Target, a nucleotidyltransferase family protein from Cyanophyceae: MVLTAIAQLAPAYPLVERVYLFGSVTQADRFHTNSDIDVAVEGTDAGTYFAFWRDLERLCFNWIIDLREINTPSHFTETIKQQGELVYERPDLAA

Starting binder, a nanobody, with residues numbered sequentially along the chain: QVQLQESGGGLVQPGGSLRLSCTASESIFNFFVMGWYRQISGKERELVARIYIDPSITDYSDSVKGRFTITRDNTKNTVYLQMNSLKRGDTAVYYCNARPKSPRSSESIWGQGTQVTVSS

Backbone model:
Amino acid sequence: MVLTAIAQLAPAYPLVERVYLFGSVTQADRFHTNSDIDVAVEGTDAGTYFAFWRDLERLCFNWIIDLREINTPSHFTETIKQQGELVYERPDLAA
Amino acid sequence: QVQLQESGGGLVQPGGSLRLSCTASESIFNFFVMGWYRQISGKERELVARIYIDPSITDYSDSVKGRFTITRDNTKNTVYLQMNSLKRGDTAVYYCNARPKSPRSSESIWGQGTQVTVSS
Repeated sequence: MVLTAIAQLAPAYPLVERVYLFGSVTQADRFHTNSDIDVAVEGTDAGTYFAFWRDLERLCFNWIIDLREINTPSHFTETIKQQGELVYERPDLAA
Repeated sequence: QVQLQESGGGLVQPGGSLRLSCTASESIFNFFVMGWYRQISGKERELVARIYIDPSITDYSDSVKGRFTITRDNTKNTVYLQMNSLKRGDTAVYYCNARPKSPRSSESIWGQGTQVTVSS
């Protein structure tokens, strides 16, 4: 599902540093049939952001992906990094 | 405030055709992707077809491939769904969806839905 799609897709995009899940998809009692899947991506430029979003939606076919860019420090970015589920980190950053 | 206006639904016999239209209140070049989803009674909402800002890139559900065609007319700010060889299983409320070209926000915009009923 979305985790498998992120694992397959993110390595093909060298700029992508980290990917998080957040919102209802991380909370089993809040994730509903018509829920969008909230994803945050760190490390994109504009072209990479749209290409990653398109490819992710195509891999997750029936789901609507709400892709948020978290490149700039903010309250929202801090919340995602504290409360979101980190699901991809570029290998050179993990070391 | 962007709005999507759907039209073209109705009652049709099996094997018949309908064309759905979704007209946006602003240029459809402002959207990353536009598409049609449907809600069959008692089932989850499912993708029918979508068209990206590059109109050569389209997606169709397996259940409609070869029968439905999504197109767009930039001069009318409209996306069309041509529905041919309709089956009773295509009976649903059809919803237009659009996602803005905004790196900081990807909020979906939905139409109110249009009923398609395939019945003899």

No binding was measured; structures and outcomes alike are the output of a computational prediction model.

## F32W, R50I, N97L and S102F

Our model estimated that F32W, R50I, N97L and S102F together diminished binding, so the parent sequence stayed as it was. In the parent, F32 in CDR1 packed against target F50, W53 and R54. R50 in CDR2 formed a salt bridge with target E57, and its side chain hydrogen-bonded to the backbone of target E57 and F61. N97 and S102, both in CDR3, made only light contact. The variant could not be placed reliably, so its new contacts are unknown. Loss of the positive charge at position 50 probably contributed, since isoleucine cannot pair with E57.

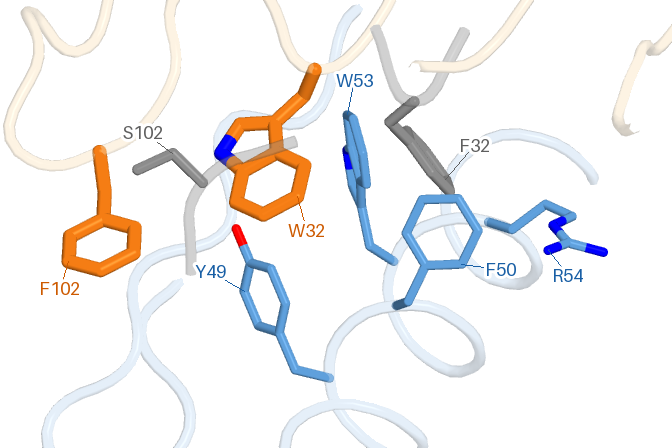
F32W and S102F near target residues Y49, F50, W53 and R54, with the old side chains in gray, the new ones in orange and the target in blue. These views use one predicted model apiece and draw its polar contacts as dashes; the text counts only contacts that most of the models share.

## R104G

The binder with R104G was a comparable predicted hit to the parent sequence, and the substitution was not carried forward. R104 lies in CDR3, where its backbone hydrogen-bonded to target R68. Glycine kept that bond. The likely reason for the unchanged prediction is that the contact belonged to the backbone, so the long, charged arginine side chain could be removed without losing it.

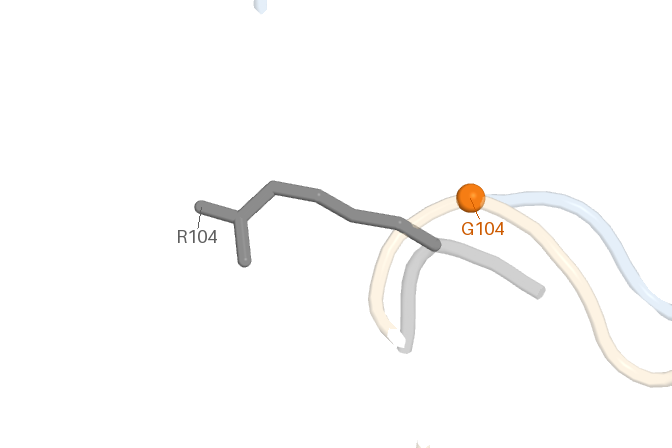
R104G in CDR3, with no target residue close enough to be drawn.

## F32Y and D59E

F32Y with D59E was flagged as a possible affinity loss by the model, and the parent sequence was retained. F32 packed on target F50, W53 and R54, while D59 in CDR2 packed on target R58 and formed a salt bridge with it. Both substitutions were conservative: tyrosine adds a hydroxyl to the phenylalanine ring, and glutamate keeps the negative charge on a longer side chain. No dependable pose emerged for the variant. Either the added polar group or the added length may have disturbed a close fit, but the pair does not show which.

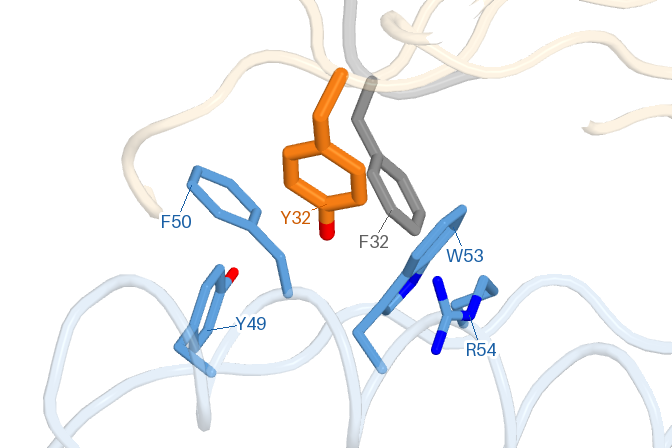
F32Y in CDR1 near target residues Y49, F50, W53 and R54.

## R50M and Y52D

R50M and Y52D versus the parent sequence: weaker, by prediction, and neither was kept. R50 supplied the salt bridge to target E57, and its neighbour in CDR2, Y52, packed on target R54 and R58. Methionine has no charge to offer E57, and aspartate has no aromatic ring to lay against the arginines. The variant's own contacts could not be resolved. The lost charge pairing at position 50 is a plausible cause, although the two substitutions were never separated.

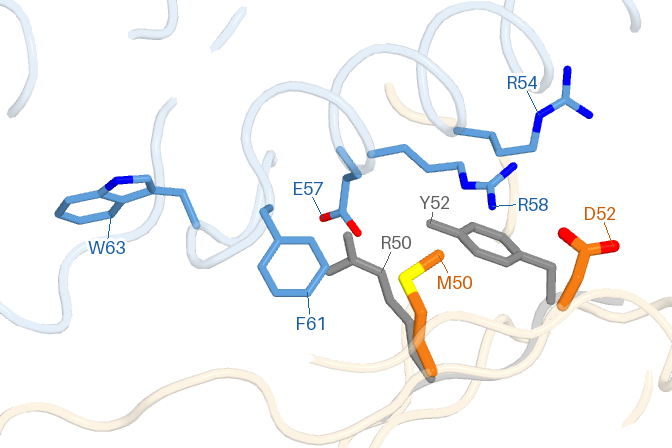
R50M and Y52D, laid onto the earlier design's pose, near target residues R54, E57, R58, F61 and W63.

## Y52F, S56P, T58L and K101L

Think of Y52F, S56P, T58L and K101L as a predicted upgrade to binding; all four entered the new parent sequence. In CDR2, F52 still packed on target R54 and R58 and added E57. P56, like the serine before it, had no steady contact, and L58 touched R58 as lightly as threonine had. In CDR3, L101 replaced a lysine and kept its packing on target F50. D59 lost its packing on R58. A greasy leucine probably suits the aromatic F50 better than a charged lysine does, but the gain belongs to the group.

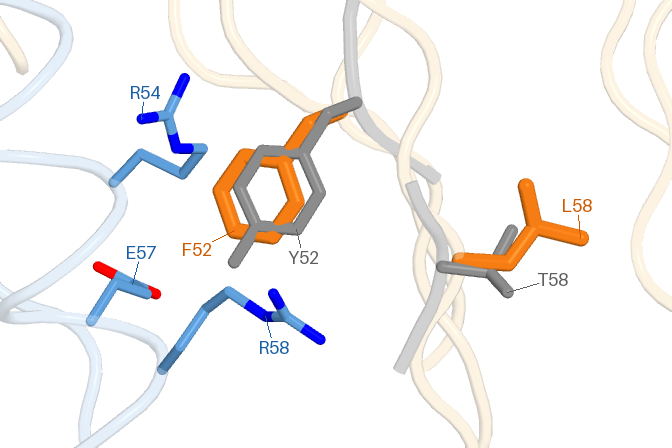
Y52F and T58L in CDR2 near target residues R54, E57 and R58.

## D59E, L101D, P103Y and S106E

Our model estimated that D59E, L101D, P103Y and S106E together diminished binding severely, and the parent sequence stood. D59 held a salt bridge to target R58. In CDR3, L101 packed on target F50 and P103 on Y49, while S106 packed on W53 and D66 and used its side chain to hydrogen-bond to D66 and to the backbone of L67. The replacements had no trustworthy pose. One likely problem was charge: glutamate at position 106 would bring a second negative group towards D66.

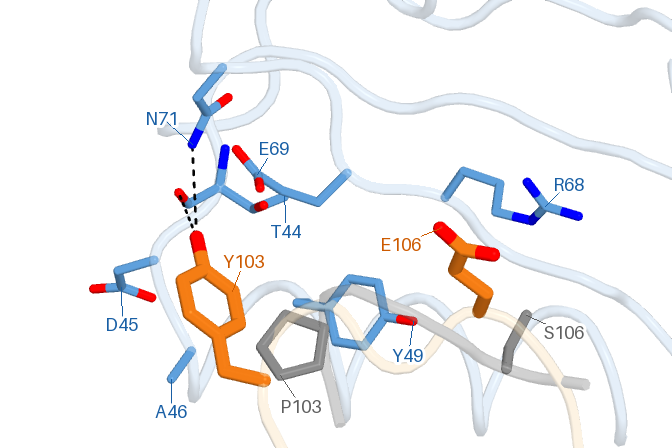
P103Y and S106E in CDR3 near target residues T44, D45, A46, Y49, R68, E69 and N71.

## F32L and R99G

The binder with F32L and R99G was a far weaker predicted hit than the parent sequence, which was kept. F32 packed on target F50, W53 and R54. R99, in CDR3, packed on target W53 and I64 and formed a salt bridge with E57. Leucine is greasy but not aromatic, and glycine has no side chain at all. The variant gave no pose firm enough to read. Removing the R99 charge would abolish its pairing with E57, which probably accounts for part of the loss.

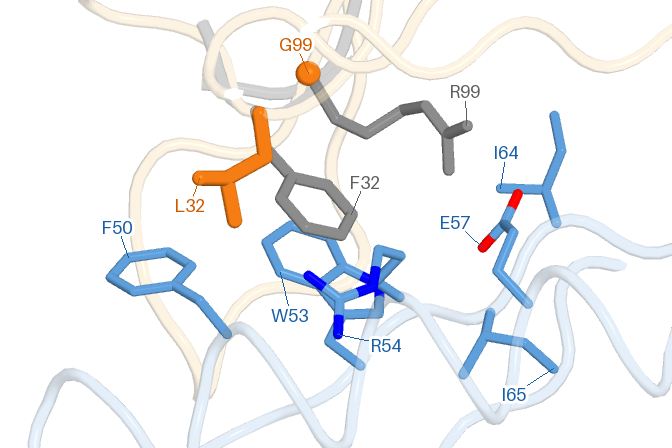
F32L and R99G, laid onto the earlier design's pose, near target residues F50, W53, R54, E57, I64 and I65.

## I57A

I57A was flagged as a possible affinity loss in the predictions, and the parent sequence kept its isoleucine. I57 sits in CDR2, where it packed on target R54. Alanine only grazed R54 and R58. As this was the sole change, the predicted loss can be assigned to it. The simplest inference is one of size: alanine is too small to cover the arginine as isoleucine did.

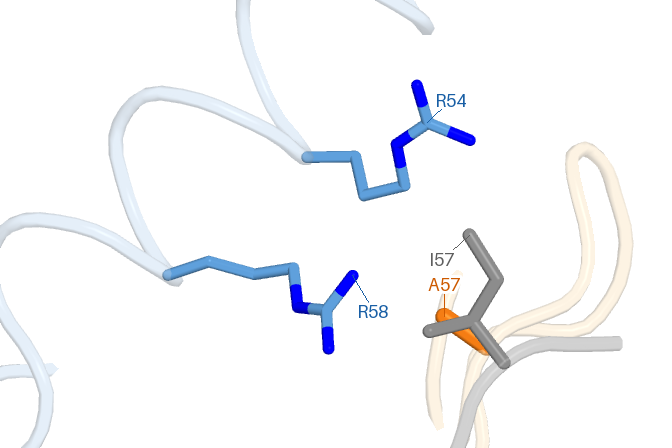
I57A in CDR2 near target residues R54 and R58.

## F29S and P103I

F29S and P103I versus the parent sequence: stronger, by prediction, and both were carried forward. Position 29 in CDR1 had no steady target contact before or after the change. Position 103 in CDR3 changed visibly. Proline had packed on target Y49 alone, whereas isoleucine packed on A46, Y49, F50 and E69. The larger greasy side chain probably helped by covering more of this mostly nonpolar patch, though F29S was not tested separately and may have contributed.

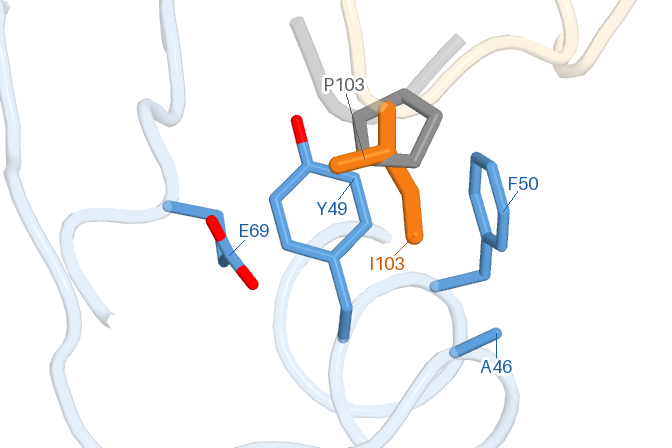
P103I in CDR3 near target residues A46, Y49, F50 and E69.

## S106P

Think of S106P as a neutral edit for predicted binding; the parent sequence was left unchanged. S106 had packed on target W53 and D66, with a side-chain hydrogen bond to D66. Proline, which has no hydroxyl, lost that bond and packed on W53 and R68 instead. Nearby, binder E107 gained a salt bridge with target R68, while F52 lost its packing on E57. The new salt bridge may have offset the missing hydrogen bond.

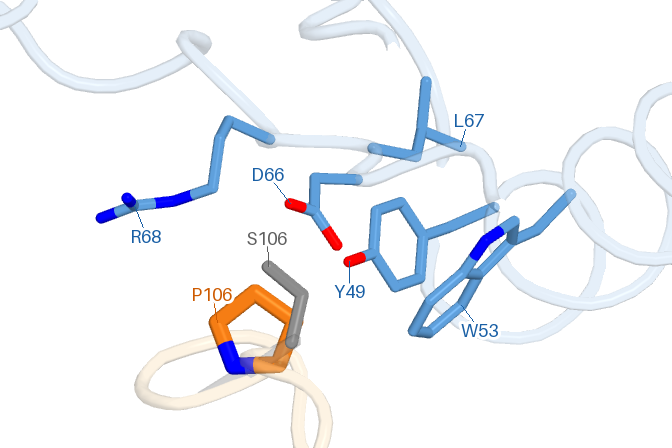
S106P in CDR3 near target residues Y49, W53, D66, L67 and R68.

## R50K, P55I, I57V and S102D

Our model estimated that R50K, P55I, I57V and S102D together diminished binding, and none was adopted. K50 preserved the salt bridge with target E57 and hydrogen-bonded to the backbone of E57 and F61, but no longer packed on E57. I55 brushed R54 much as proline had. V57 kept its packing on R58 and lost that on R54. D102 still touched F50 lightly but not Y49, and binder E107 now lay close to target D66, a pairing of like charges. Valine's smaller size may explain the lost R54 contact; the overall decline cannot be divided among the four.

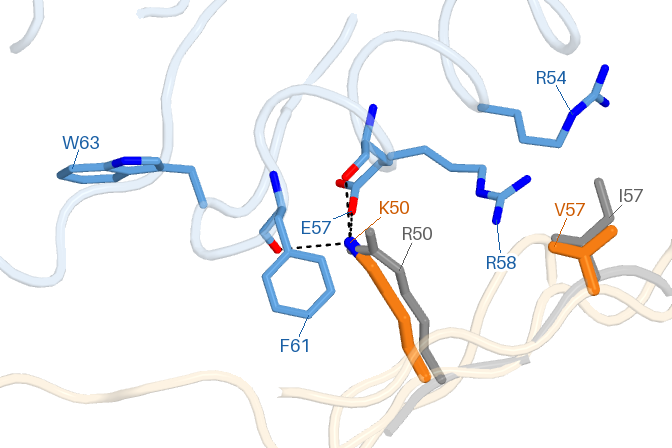
R50K and I57V in CDR2 near target residues R54, E57, R58, F61 and W63.

## I57M and S106D

The binder with I57M and S106D was a far weaker predicted hit than the parent sequence, which remained in place. I57 packed on target R54 and R58; S106 packed on W53 and D66 and hydrogen-bonded to D66 through its side chain. The model offered no settled position for either replacement. Aspartate at 106 would set one acid against another at D66, a likely source of repulsion, but the contribution of methionine remains unknown.

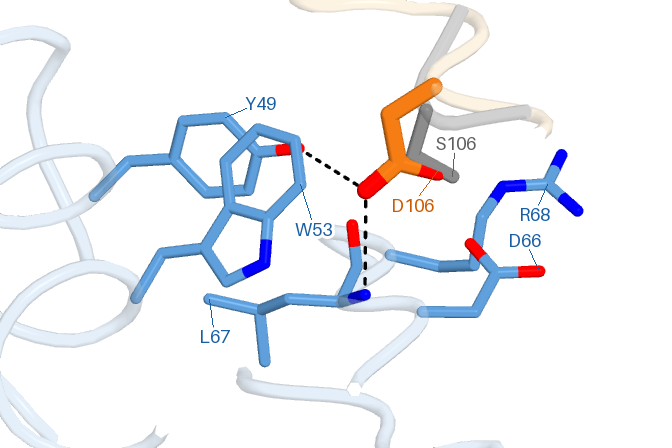
S106D in CDR3 near target residues Y49, W53, D66, L67 and R68.

## L101V

L101V was flagged as a possible affinity loss by the model, and leucine stayed in the parent sequence. Both residues packed on target F50 from CDR3, and the variant even gained a hydrogen bond from the backbone of R104 to target R68. The contacts therefore do not show a clear defect. Valine is smaller than leucine and may simply have filled less of the space beside F50.

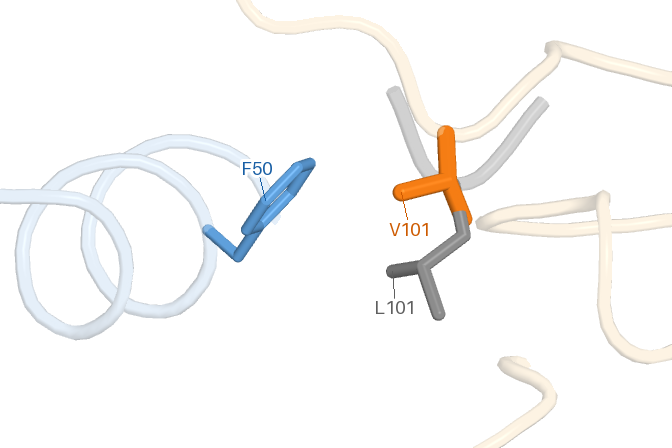
L101V in CDR3 near target residue F50.

## P100M

P100M versus the parent sequence: stronger, by prediction, and methionine was carried forward. Proline 100, in CDR3, had only grazed target W53; methionine grazed both F50 and W53. Elsewhere, F52 lost its packing on E57. The substitution stood alone, so the predicted gain is its own, but these slight contacts explain little of it. A longer, flexible, greasy side chain near two aromatic residues is at least compatible with the result.

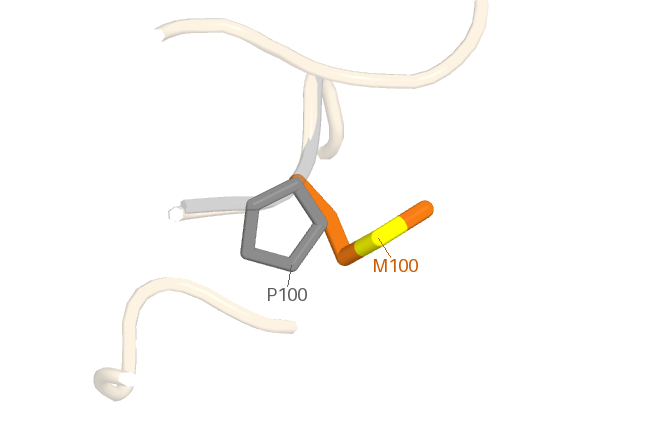
P100M in CDR3, with no target residue close enough to be drawn.

## D54Y and R104G

Think of D54Y with R104G as a neutral edit for predicted binding; neither entered the parent sequence. D54 in CDR2 had no steady contact, and tyrosine only skimmed target R54. Position 104 touched nothing steadily with either residue. S106 exchanged its side-chain hydrogen bond to the backbone of L67 for one to R68. Since both substituted positions lay at the margin of the contacts, little change was to be expected.

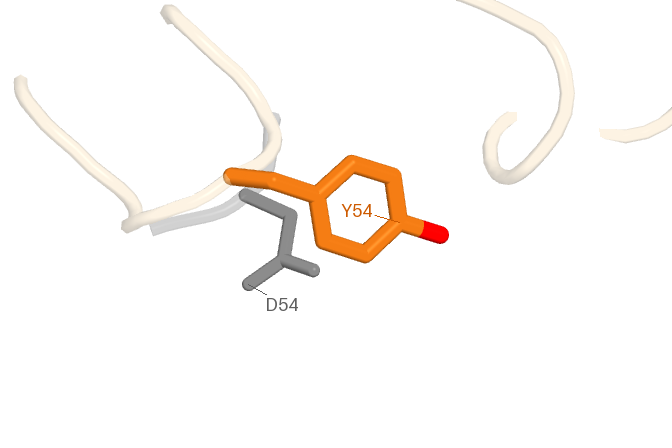
D54Y in CDR2, with no target residue close enough to be drawn.

## R99S, I103V, S106T and E107R

Our model estimated that R99S, I103V, S106T and E107R together diminished binding severely, and the parent sequence was kept. All four positions are in CDR3. R99 held the salt bridge to target E57; I103 packed on A46, Y49, F50 and E69; S106 packed on W53 and hydrogen-bonded to D66 and the backbone of L67; E107 barely met D66. The variant's contacts could not be established. Serine carries no charge for E57, so the loss of R99 is a reasonable suspect, not a proven one.

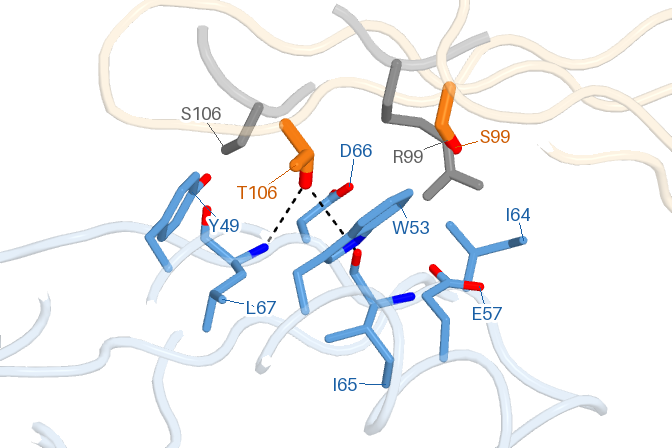
R99S and S106T in CDR3 near target residues Y49, W53, E57, I64, I65, D66 and L67.

## R50L, S102A, R104H and S106L

The binder with R50L, S102A, R104H and S106L was a far weaker predicted hit than the parent sequence, which again stood. R50 formed its salt bridge with target E57, and S106 its hydrogen bonds to D66 and the backbone of L67. S102 made faint contact with Y49 and F50, and R104 none that was steady. No replacement could be positioned with confidence. Leucine can supply neither the charge lost at 50 nor the hydrogen bonds lost at 106, which probably mattered more than the other two changes.

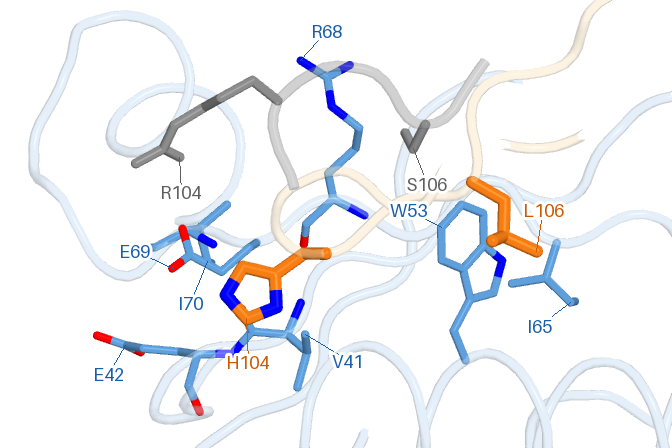
R104H and S106L, laid onto the earlier design's pose, near target residues V41, E42, W53, I65, R68, E69 and I70.

## N30S and S105V

N30S with S105V was flagged as a possible no-op for affinity in the predictions, and the parent sequence was not altered. N30 in CDR1 and S105 in CDR3 had no steady target contact, and neither did their replacements. With no contact to lose or gain, the flat result is unsurprising.

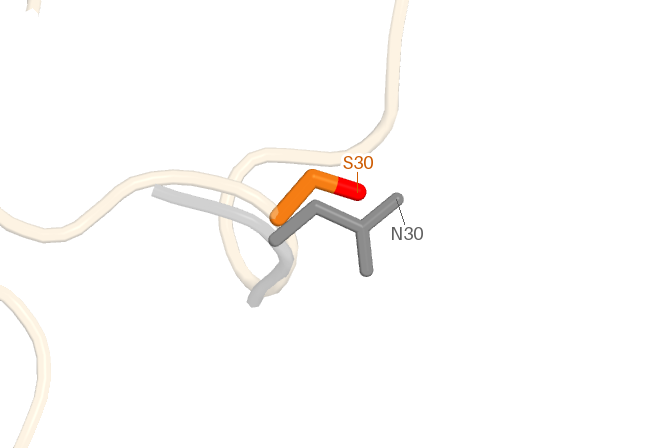
N30S in CDR1, with no target residue close enough to be drawn.

## The final design and what the target favors

The best design was the parent sequence containing P100M, together with F29S, Y52F, S56P, T58L, K101L and P103I. It was predicted to bind far better than the starting binder: QVQLQESGGGLVQPGGSLRLSCTASESISNFFVMGWYRQISGKERELVARIFIDPPILDYSDSVKGRFTITRDNTKNTVYLQMNSLKRGDTAVYYCNARMLSIRSSESIWGQGTQVTVSS

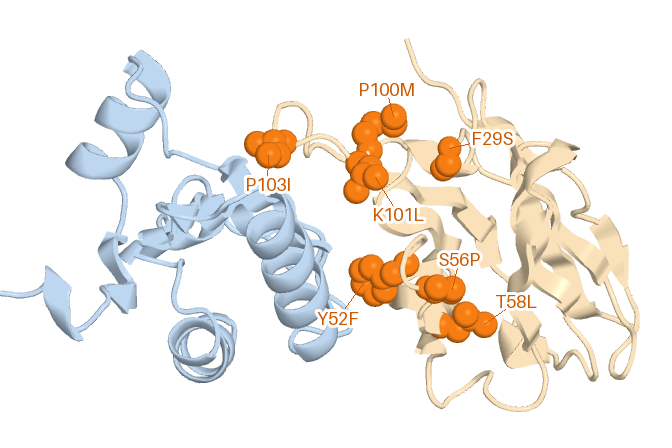
The whole final complex, with the target in pale blue, the binder in pale orange and the side chains that differ from the start as orange spheres.

The predictions favor a binder that joins charge pairing to greasy packing. Target E57 appears to want arginine at binder positions 50 and 99. Every replacement at either site fell within a weaker design, even lysine at 50, though always alongside other changes. Target R58 was matched by D59, and glutamate there appeared only in weaker combinations.

Around target F50, W53 and R54, the predictions favor phenylalanine at 32; tryptophan, tyrosine and leucine all appeared in losing groups. Phenylalanine at 52 came with a gain, aspartate with a loss. Isoleucine at 57 is better supported, because alanine alone was weaker. Leucine at 101 was better than valine in a direct comparison, and methionine at 100 helped on its own. Isoleucine at 103 extended the packing across A46, Y49, F50 and E69, but shared its gain with F29S.

Position 106, beside D66, suited serine and tolerated proline. Acids there are best avoided, and threonine and leucine also fell in much weaker groups. Glycine was tolerated at 104, and changes at 30 and 105 had little effect. The framework contacts, including R45 with target D36 and L47 with target F61, were never varied, so the safest course is to leave them intact.